The target is a cyclic nucleotide-binding domain-containing protein from an unclassified member of the Elusimicrobiota, possibly just one domain of it. Its site combines a stretch of beta strands with neighbouring helices, and we approach it with a 67-residue minibinder.

Here is the target: MESELDILDVKWAKEFFKKIDFLSQLSSQELTALIYKTRKINFKAGKTILFQGEFSNRLFIVEKGLVGIYISKESKKEKVAELAENHYFGEISLVQPVPASATVTAEVDSDILVIDKENLDELFATNPAALDIIHKKIEERNK

And here is the starting binder: MREEIERVVRERPGFRAEFDGRRARVTYESRSGERQVLNMVLQEDEEGVRLVLNLFLNFVETWARSQ

Computed backbone of the complex, before any changes:
């Protein structure tokens, strides 16, 4: 269920987003503007957040709860990781149109902050160094 | 699959890896001596291993900046 960020969510996001290297380049005003464009979605246990093969164009941040990462092999999903609070994923889709490499499922009721690519594109236009950080991460990790 | 982990660790200061059969432990230690540890079971699929490592690196990077 989608809801607006309350005061505590905004405070949490201000502390956490600046720890993400490609968001740390933003001024306090830019960061606050991004947070106001950030969606909060509660996923009940067992709900799928992102399907393998899906083009999401979103950045996902685990504010609360626990999500499982599953890869499909021969008609069955296998869990390969779990992400708790203070994890993020989906950053590669911000710079190139790639399908999700895994299915992400809420293992417990989870609050996920979601930033749509179009809202980040506005910031990247005025902060090209942030975009360079993501590009360099992709190059280093996909060799 | 251990080759992917070895490459990632070799390229990044503060990281090390230990292997025990099908299990791997990847440790990051900051300059202040604080540690984060990933315990994983090696998959047959290199893409799965790379995914898990990428998620761990994302987490370590944000954690390190909280200092």
């Amino acid at each position: 269920m989608e809801s607006e960020l309350d005061i505590l969510d905004v405070k949490w996001a201000k502390e956490f987003f600046k720890k993400i290297d490609f968001l740390s380049q933003l001024s306090s005003q830019e960061l606050t503007a991004l947070i106001y464009k950030t969606r909060k979605i509660n996923f009940k246990a067992g709900k799928t957040i992102l399907f393998q093969g899906e083009f999401s164009n979103r950045l996902f941040i685990v504010e609360k709860g626990l999500v499982g990462i599953y890869i499909s092999k021969e008609s069955k999903k296998e869990k390969v990781a779990e992400l708790a609070e203070n994890h993020y994923f989906g950053e590669i889709s911000l710079v190139q149109p790639v399908p999700a490499s895994a299915t992400v499922t809420a293992e417990v009721d989870s609050d996920i902050l979601v930033i749509d690519k179009e809202n980040l594109d506005e910031l990247f236009a005025t902060n090209p160094a942030a975009l360079d950080i993501i590009h360099k991460k992709i190059e280093e990790r996909n060799k | 699959m251990r080759e992917e982990i070895e490459r990632v660790v070799r390229e990044r200061p503060g990281f090390r890896a230990e292997f025990d059969g099908r299990r791997a432990r990847v440790t990051y230690e900051s300059r202040s001596g604080e540690r984060q540890v990933l315990n994983m079971v090696l998959q047959e699929d290199e893409e799965g291993v790379r995914l898990v490592l990428n998620l761990f690196l994302n987490f370590v990077e944000t954690w390190a900046r909280s200092q």

Nothing is measured in a lab: every structure is computed, and every outcome reflects how a prediction model rates the interface. A script chooses the swaps and makes them on the best design so far, which we call the template.

We begin with L57F/S66I, and the predicted effect is strongly negative. Both positions lie in the binder's second helix, where L57 rests against the target's R141 and S66 against its K19. With larger hydrophobic groups there, no reliable pose emerges, and we cannot say which swap is responsible.

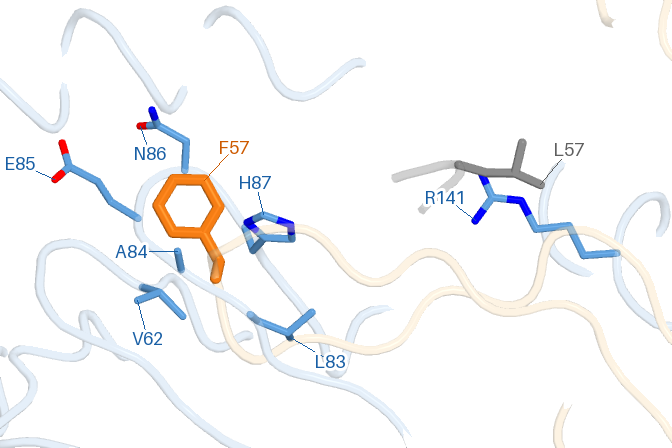
L57F laid onto the earlier pose near the target's R141, with the old side chain gray, the new one orange and target residues blue. Dashes in these pictures mark polar contacts in a single prediction; the text goes by what most predictions agree on, which may be fewer bonds.

D45E leaves the prediction essentially unchanged. In this binder loop, aspartate only grazes the target's I71 and K73, while the longer glutamate forms a salt bridge with K73. Exposed charge pairs often gain little over contact with water, which may explain the tie.

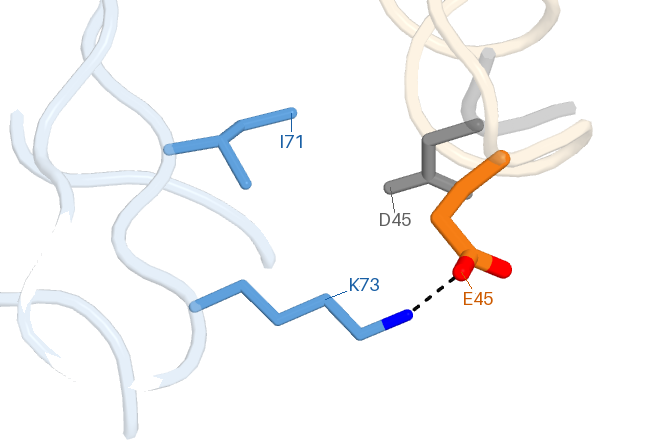
D45E beside the target's I71 and K73.

D45E/L51Q comes out far behind in the prediction. The binder's L51, in the second helix, normally leans on the target's I71; now the complex has no dependable pose. Since D45E alone is harmless, suspicion falls on placing a polar amide against a hydrophobic patch.

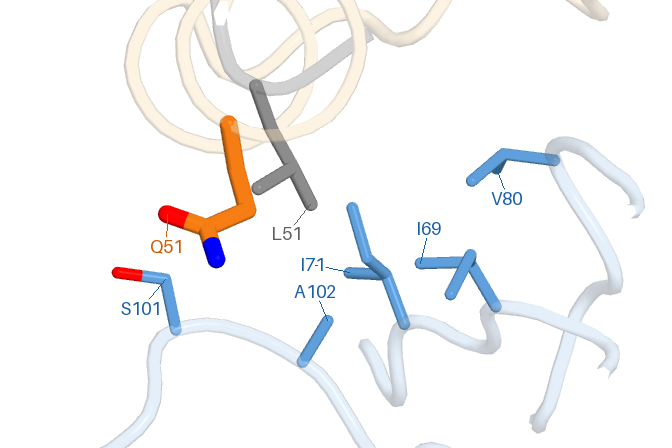
L51Q near the target's I69, I71, V80 and A102.

R65K/S66W is a much poorer predicted binder. Near the end of the second helix, R65 hydrogen-bonds to the backbone of the target's K19 and touches its D21, while S66 also contacts K19. The model cannot place this variant with confidence, and either the lost guanidinium group or the bulky tryptophan could be the cause.

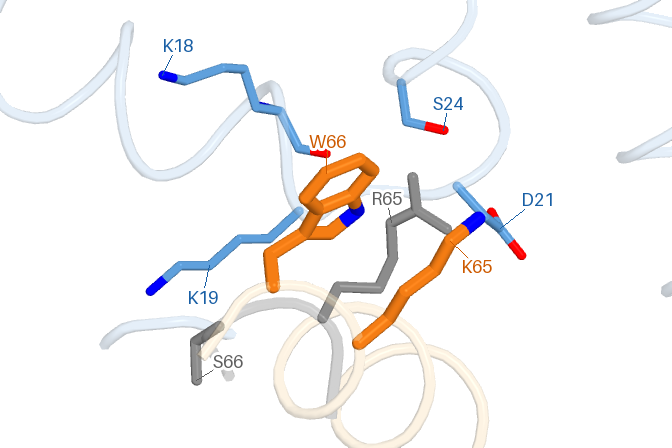
R65K/S66W with the target's K18, K19, D21 and S24.

L51Y/F59P is predicted to impair binding severely, leaving no trustworthy pose. In the template, L51 meets the target's I71, and F59 lies against its N86 and H87. Proline removes that aromatic contact and tends to break helices, but the tyrosine might also be too large for its place.

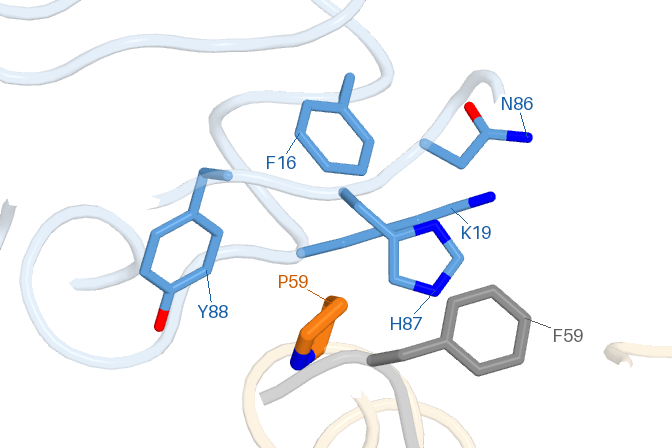
F59P near the target's N86, H87 and Y88.

E11I comes out ahead in the prediction and becomes the template. This position, in the binder's first helix, makes no consistent contact with the target as either glutamate or isoleucine. The contacts don't explain the gain.

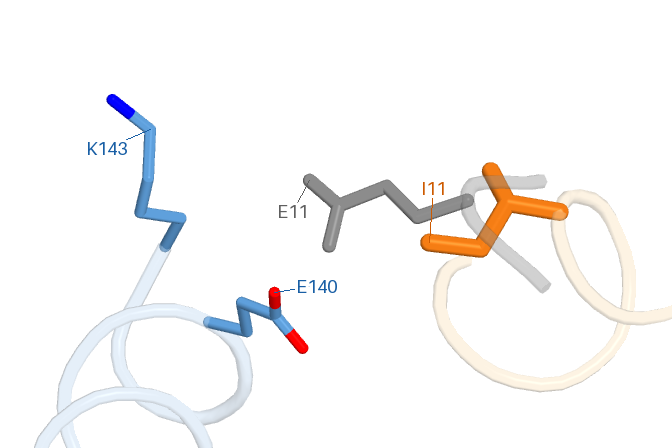
E11I with the target's E140 and K143.

N58Y is far inferior by the score. From the middle of the second helix, N58 lies against the target's Y88 and hydrogen-bonds to its E91, K137 and R141. A small amide can donate and accept hydrogen bonds at once; tyrosine probably cannot fit into the same network, and no convincing pose remains.

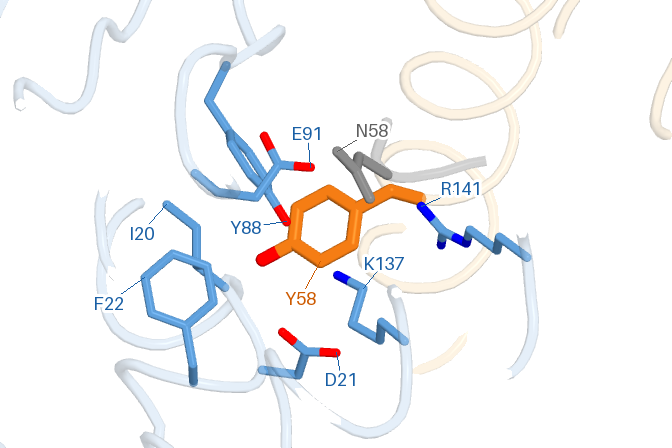
N58Y laid onto the earlier pose, among the target's Y88, E91, K137 and R141.

For N54G, one helical turn earlier, the predicted effect is also sharply negative. Glycine keeps a backbone hydrogen bond with the target's R141 but loses asparagine's packing against it. Farther away, the binder's R22 loses its salt bridge to the target's E78, and the binder's V41 lets go of the target's V80. Removing the side chain, and perhaps loosening the helix, seems to unsettle the wider interface.

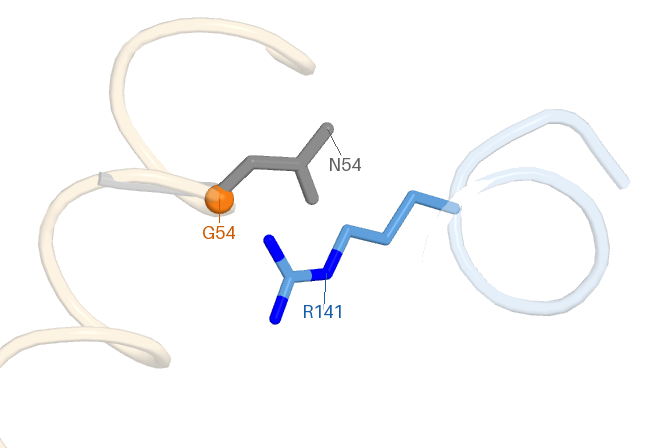
N54G beside the target's R141.

D45E/L57H is predicted to improve binding, so both swaps join E11I in the template. Curiously, both local contacts weaken. Position 45, which had by now formed a salt bridge with the target's K73, only brushes it, and H57 scarcely reaches the target's R141.

The gains lie elsewhere. On the binder's third strand, Q36 now hydrogen-bonds to the target's N86, and N39 pairs backbone to backbone with its E82. The binder's R12 also no longer sits near the like-charged target R141, although a little packing is lost. A subtle reseating may explain the result, but neither swap is tested alone on this background.

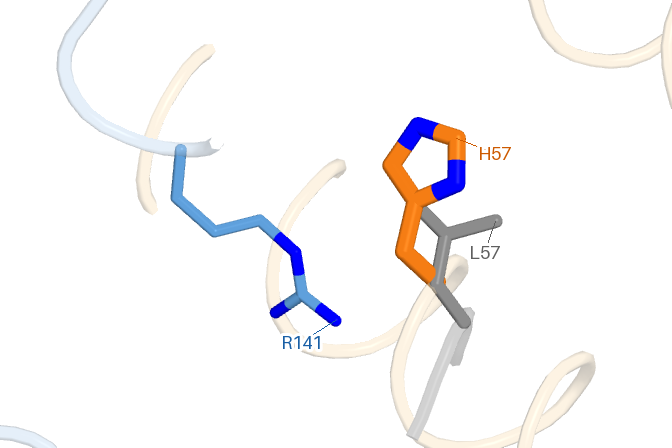
L57H beside the target's R141.

L55Y makes no real difference to the prediction. In the second helix, leucine contacts the target's I69, and tyrosine keeps that contact while reaching its L83 too. This hydrophobic patch appears to accept a single ring without rewarding it, so leucine stays.

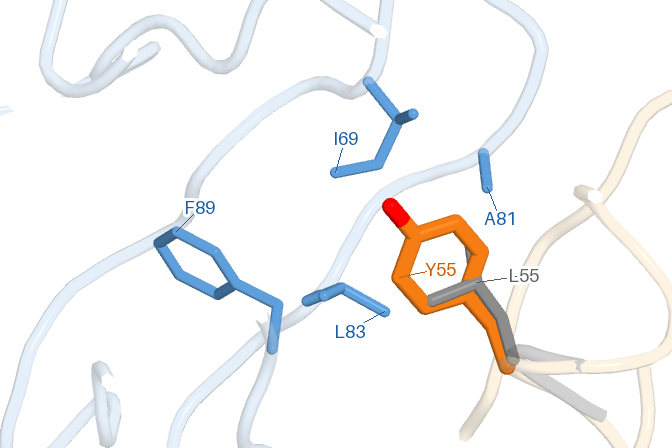
L55Y near the target's I69, A81, L83 and F89.

R22N comes out level with the template. The arginine, in a binder loop, forms a salt bridge with the target's E78, whereas asparagine makes no lasting contact. That bridge appears dispensable, though we don't keep the swap.

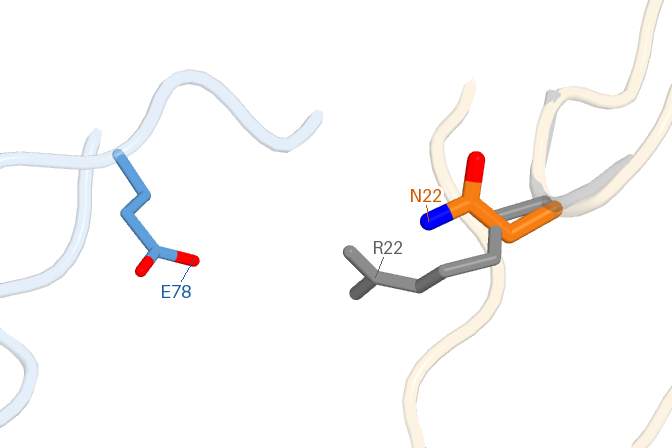
R22N and the target's E78.

L55W is a far poorer predicted binder. Like tyrosine, tryptophan extends the contact from the target's I69 to its L83. But despite some new contacts elsewhere, the binder's Q36 leaves the target's N86, N54 loses its backbone hydrogen bond with the target's R141, and the binder's R31 approaches the like-charged target K19. The double ring may be just large enough to disturb the fit.

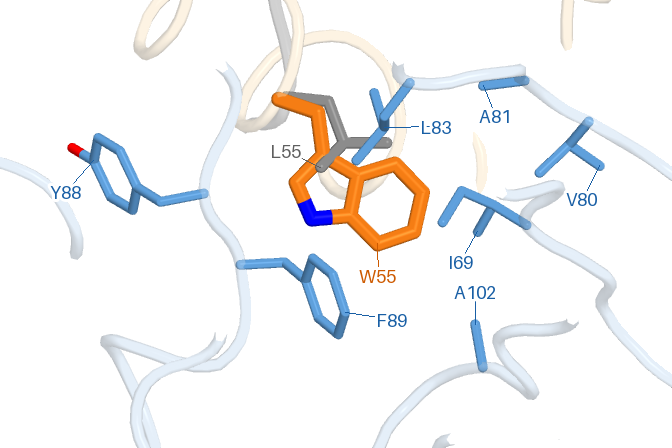
L55W among the target's I69, V80, L83 and Y88.

With Q36E, the predicted effect is heavily negative. The strand glutamine touches and hydrogen-bonds to the target's N86, while the glutamate version has no reliable pose. The shape hardly changes, so the likely cause is a lost hydrogen-bond donor, or a new negative charge near the target's E85.

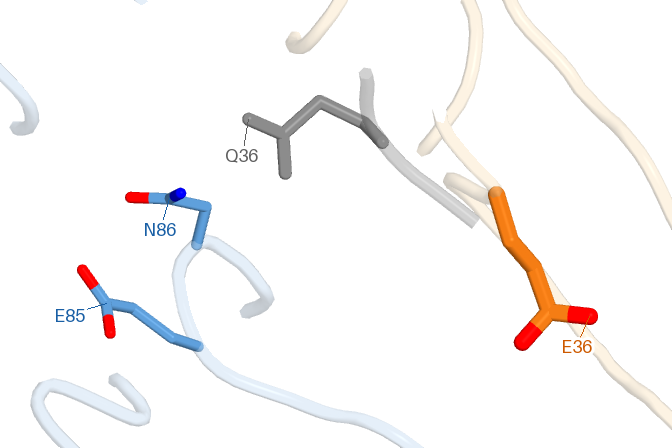
Q36E laid onto the earlier pose, beside the target's E85 and N86.

L51Q, now on its own, falls far behind in the prediction. In this template the leucine sits against the target's A102, and glutamine again leaves the model unsure of the pose. This isolates the swap and supports our inference that position 51 needs a nonpolar side chain.

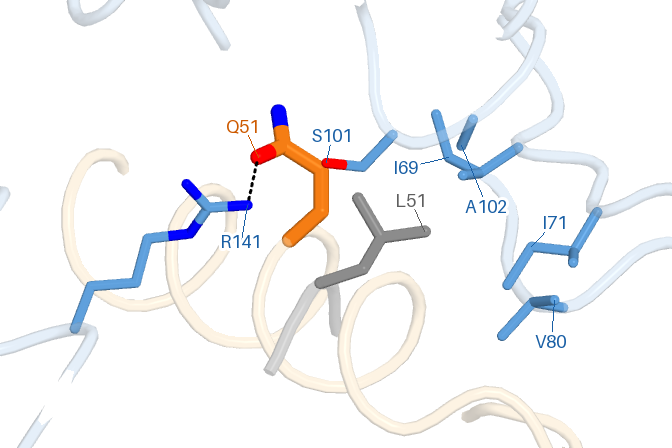
L51Q near the target's I69, I71, S101 and A102.

N54W/S66Q is greatly inferior by the score. The binder's N54 hydrogen-bonds to the target's E91 and R141; tryptophan trades those bonds for packing against the target's I92, I138 and R141. Position 66 loses its faint touch on the target's K19. The pose shifts, and the binder's L51 parts from the target's A102. Disrupted polar contacts are a plausible cause, although the two swaps are not separated.

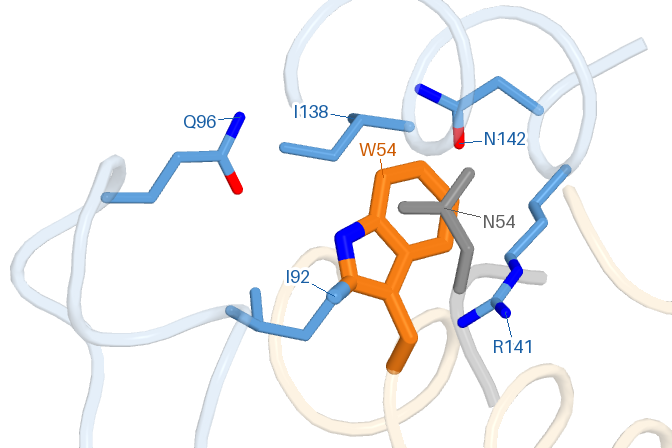
N54W, with the old binder laid onto the new pose, near the target's I92, I138 and R141.

N39T has a neutral predicted effect. Both residues make the same backbone hydrogen bond from the binder's third strand to the target's E82. That bond uses no side-chain atoms, and threonine is well suited to strands.

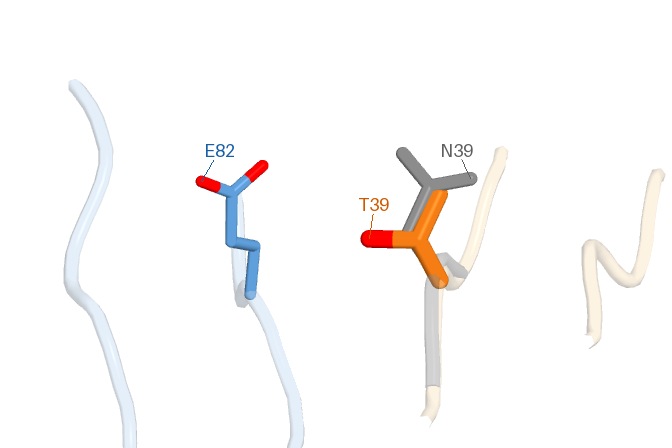
N39T beside the target's E82.

N39S/Q43A is predicted to impair binding greatly. Position 39 loses its backbone pairing with the target's E82, and the shortened loop residue 43 no longer touches the target's V80. The binder shifts, gaining some helix contacts but losing Q36's bond to the target's N86. Serine may support the strand less well, or the glutamine's packing may matter; this pair cannot tell us which.

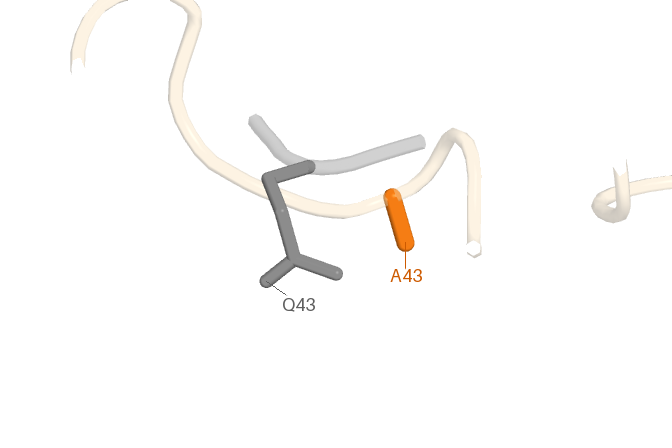
Q43A, with the old binder laid onto the new pose and no target residue close enough to draw.

V41I/R65Y ties with the template in the prediction. On the third strand, isoleucine preserves valine's packing and backbone hydrogen bond with the target's V80, as we might expect of another beta-branched residue. Tyrosine gives up arginine's contacts with the target's D21 and S24, suggesting these are not essential here.

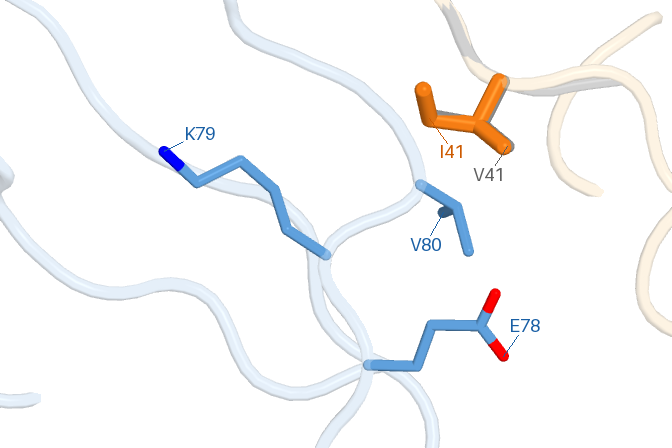
V41I beside the target's E78, K79 and V80.

L38I also leaves predicted binding about where it was. This strand leucine only skims the target's E82, L83 and H87, while isoleucine settles against L83. The closer contact earns nothing evident, and the template stands.

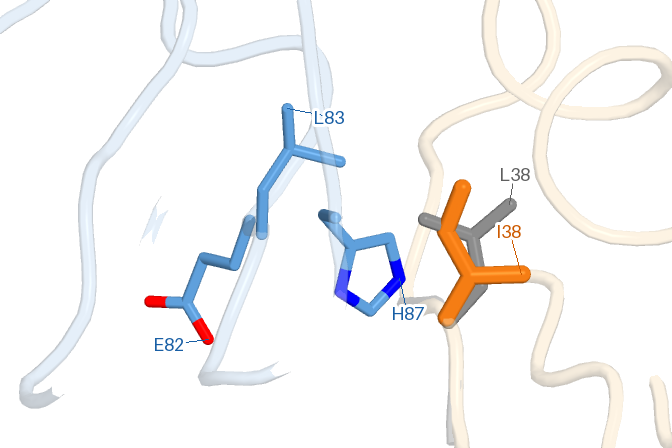
L38I near the target's E82, L83 and H87.

The best design overall is therefore E11I/D45E/L57H, a far better predicted binder than the start, with a confidently modelled interface.

Its sequence is: MREEIERVVRIRPGFRAEFDGRRARVTYESRSGERQVLNMVLQEEEEGVRLVLNLFHNFVETWARSQ

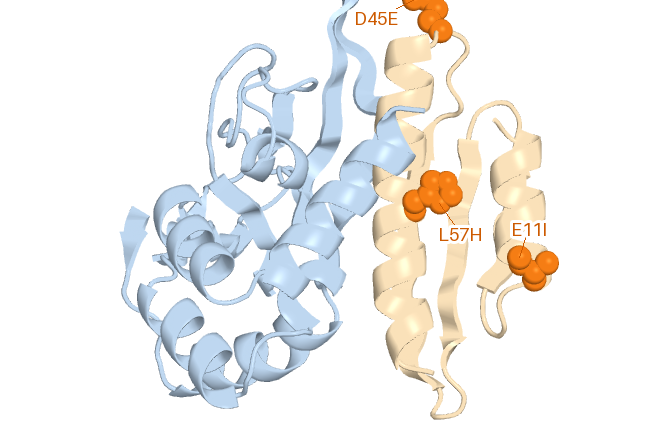
The final complex, with the target pale blue, the binder pale orange and the changed side chains as orange spheres.

So what does this target want? The predictions favor a helix with small polar amides at binder positions 54 and 58, bonding to the target's E91, K137 and R141. They favor leucine at binder positions 51 and 55, facing the target's hydrophobic A102 and I69, with tyrosine tolerated at 55. Alongside, they favor a binder strand whose backbone at 39 and 41 pairs with the target's E82 and V80, and a neutral glutamine at 36 for the target's N86.

On the binder, the predictions argue against glutamine at 51, glycine at 54, tryptophan at 55, tyrosine at 58 and glutamate at 36. Salt bridges to the target's K73 and E78 seem to matter little. The favored I11, E45 and H57 hardly touch the target, so their benefit appears indirect, while the central contacts are best left intact.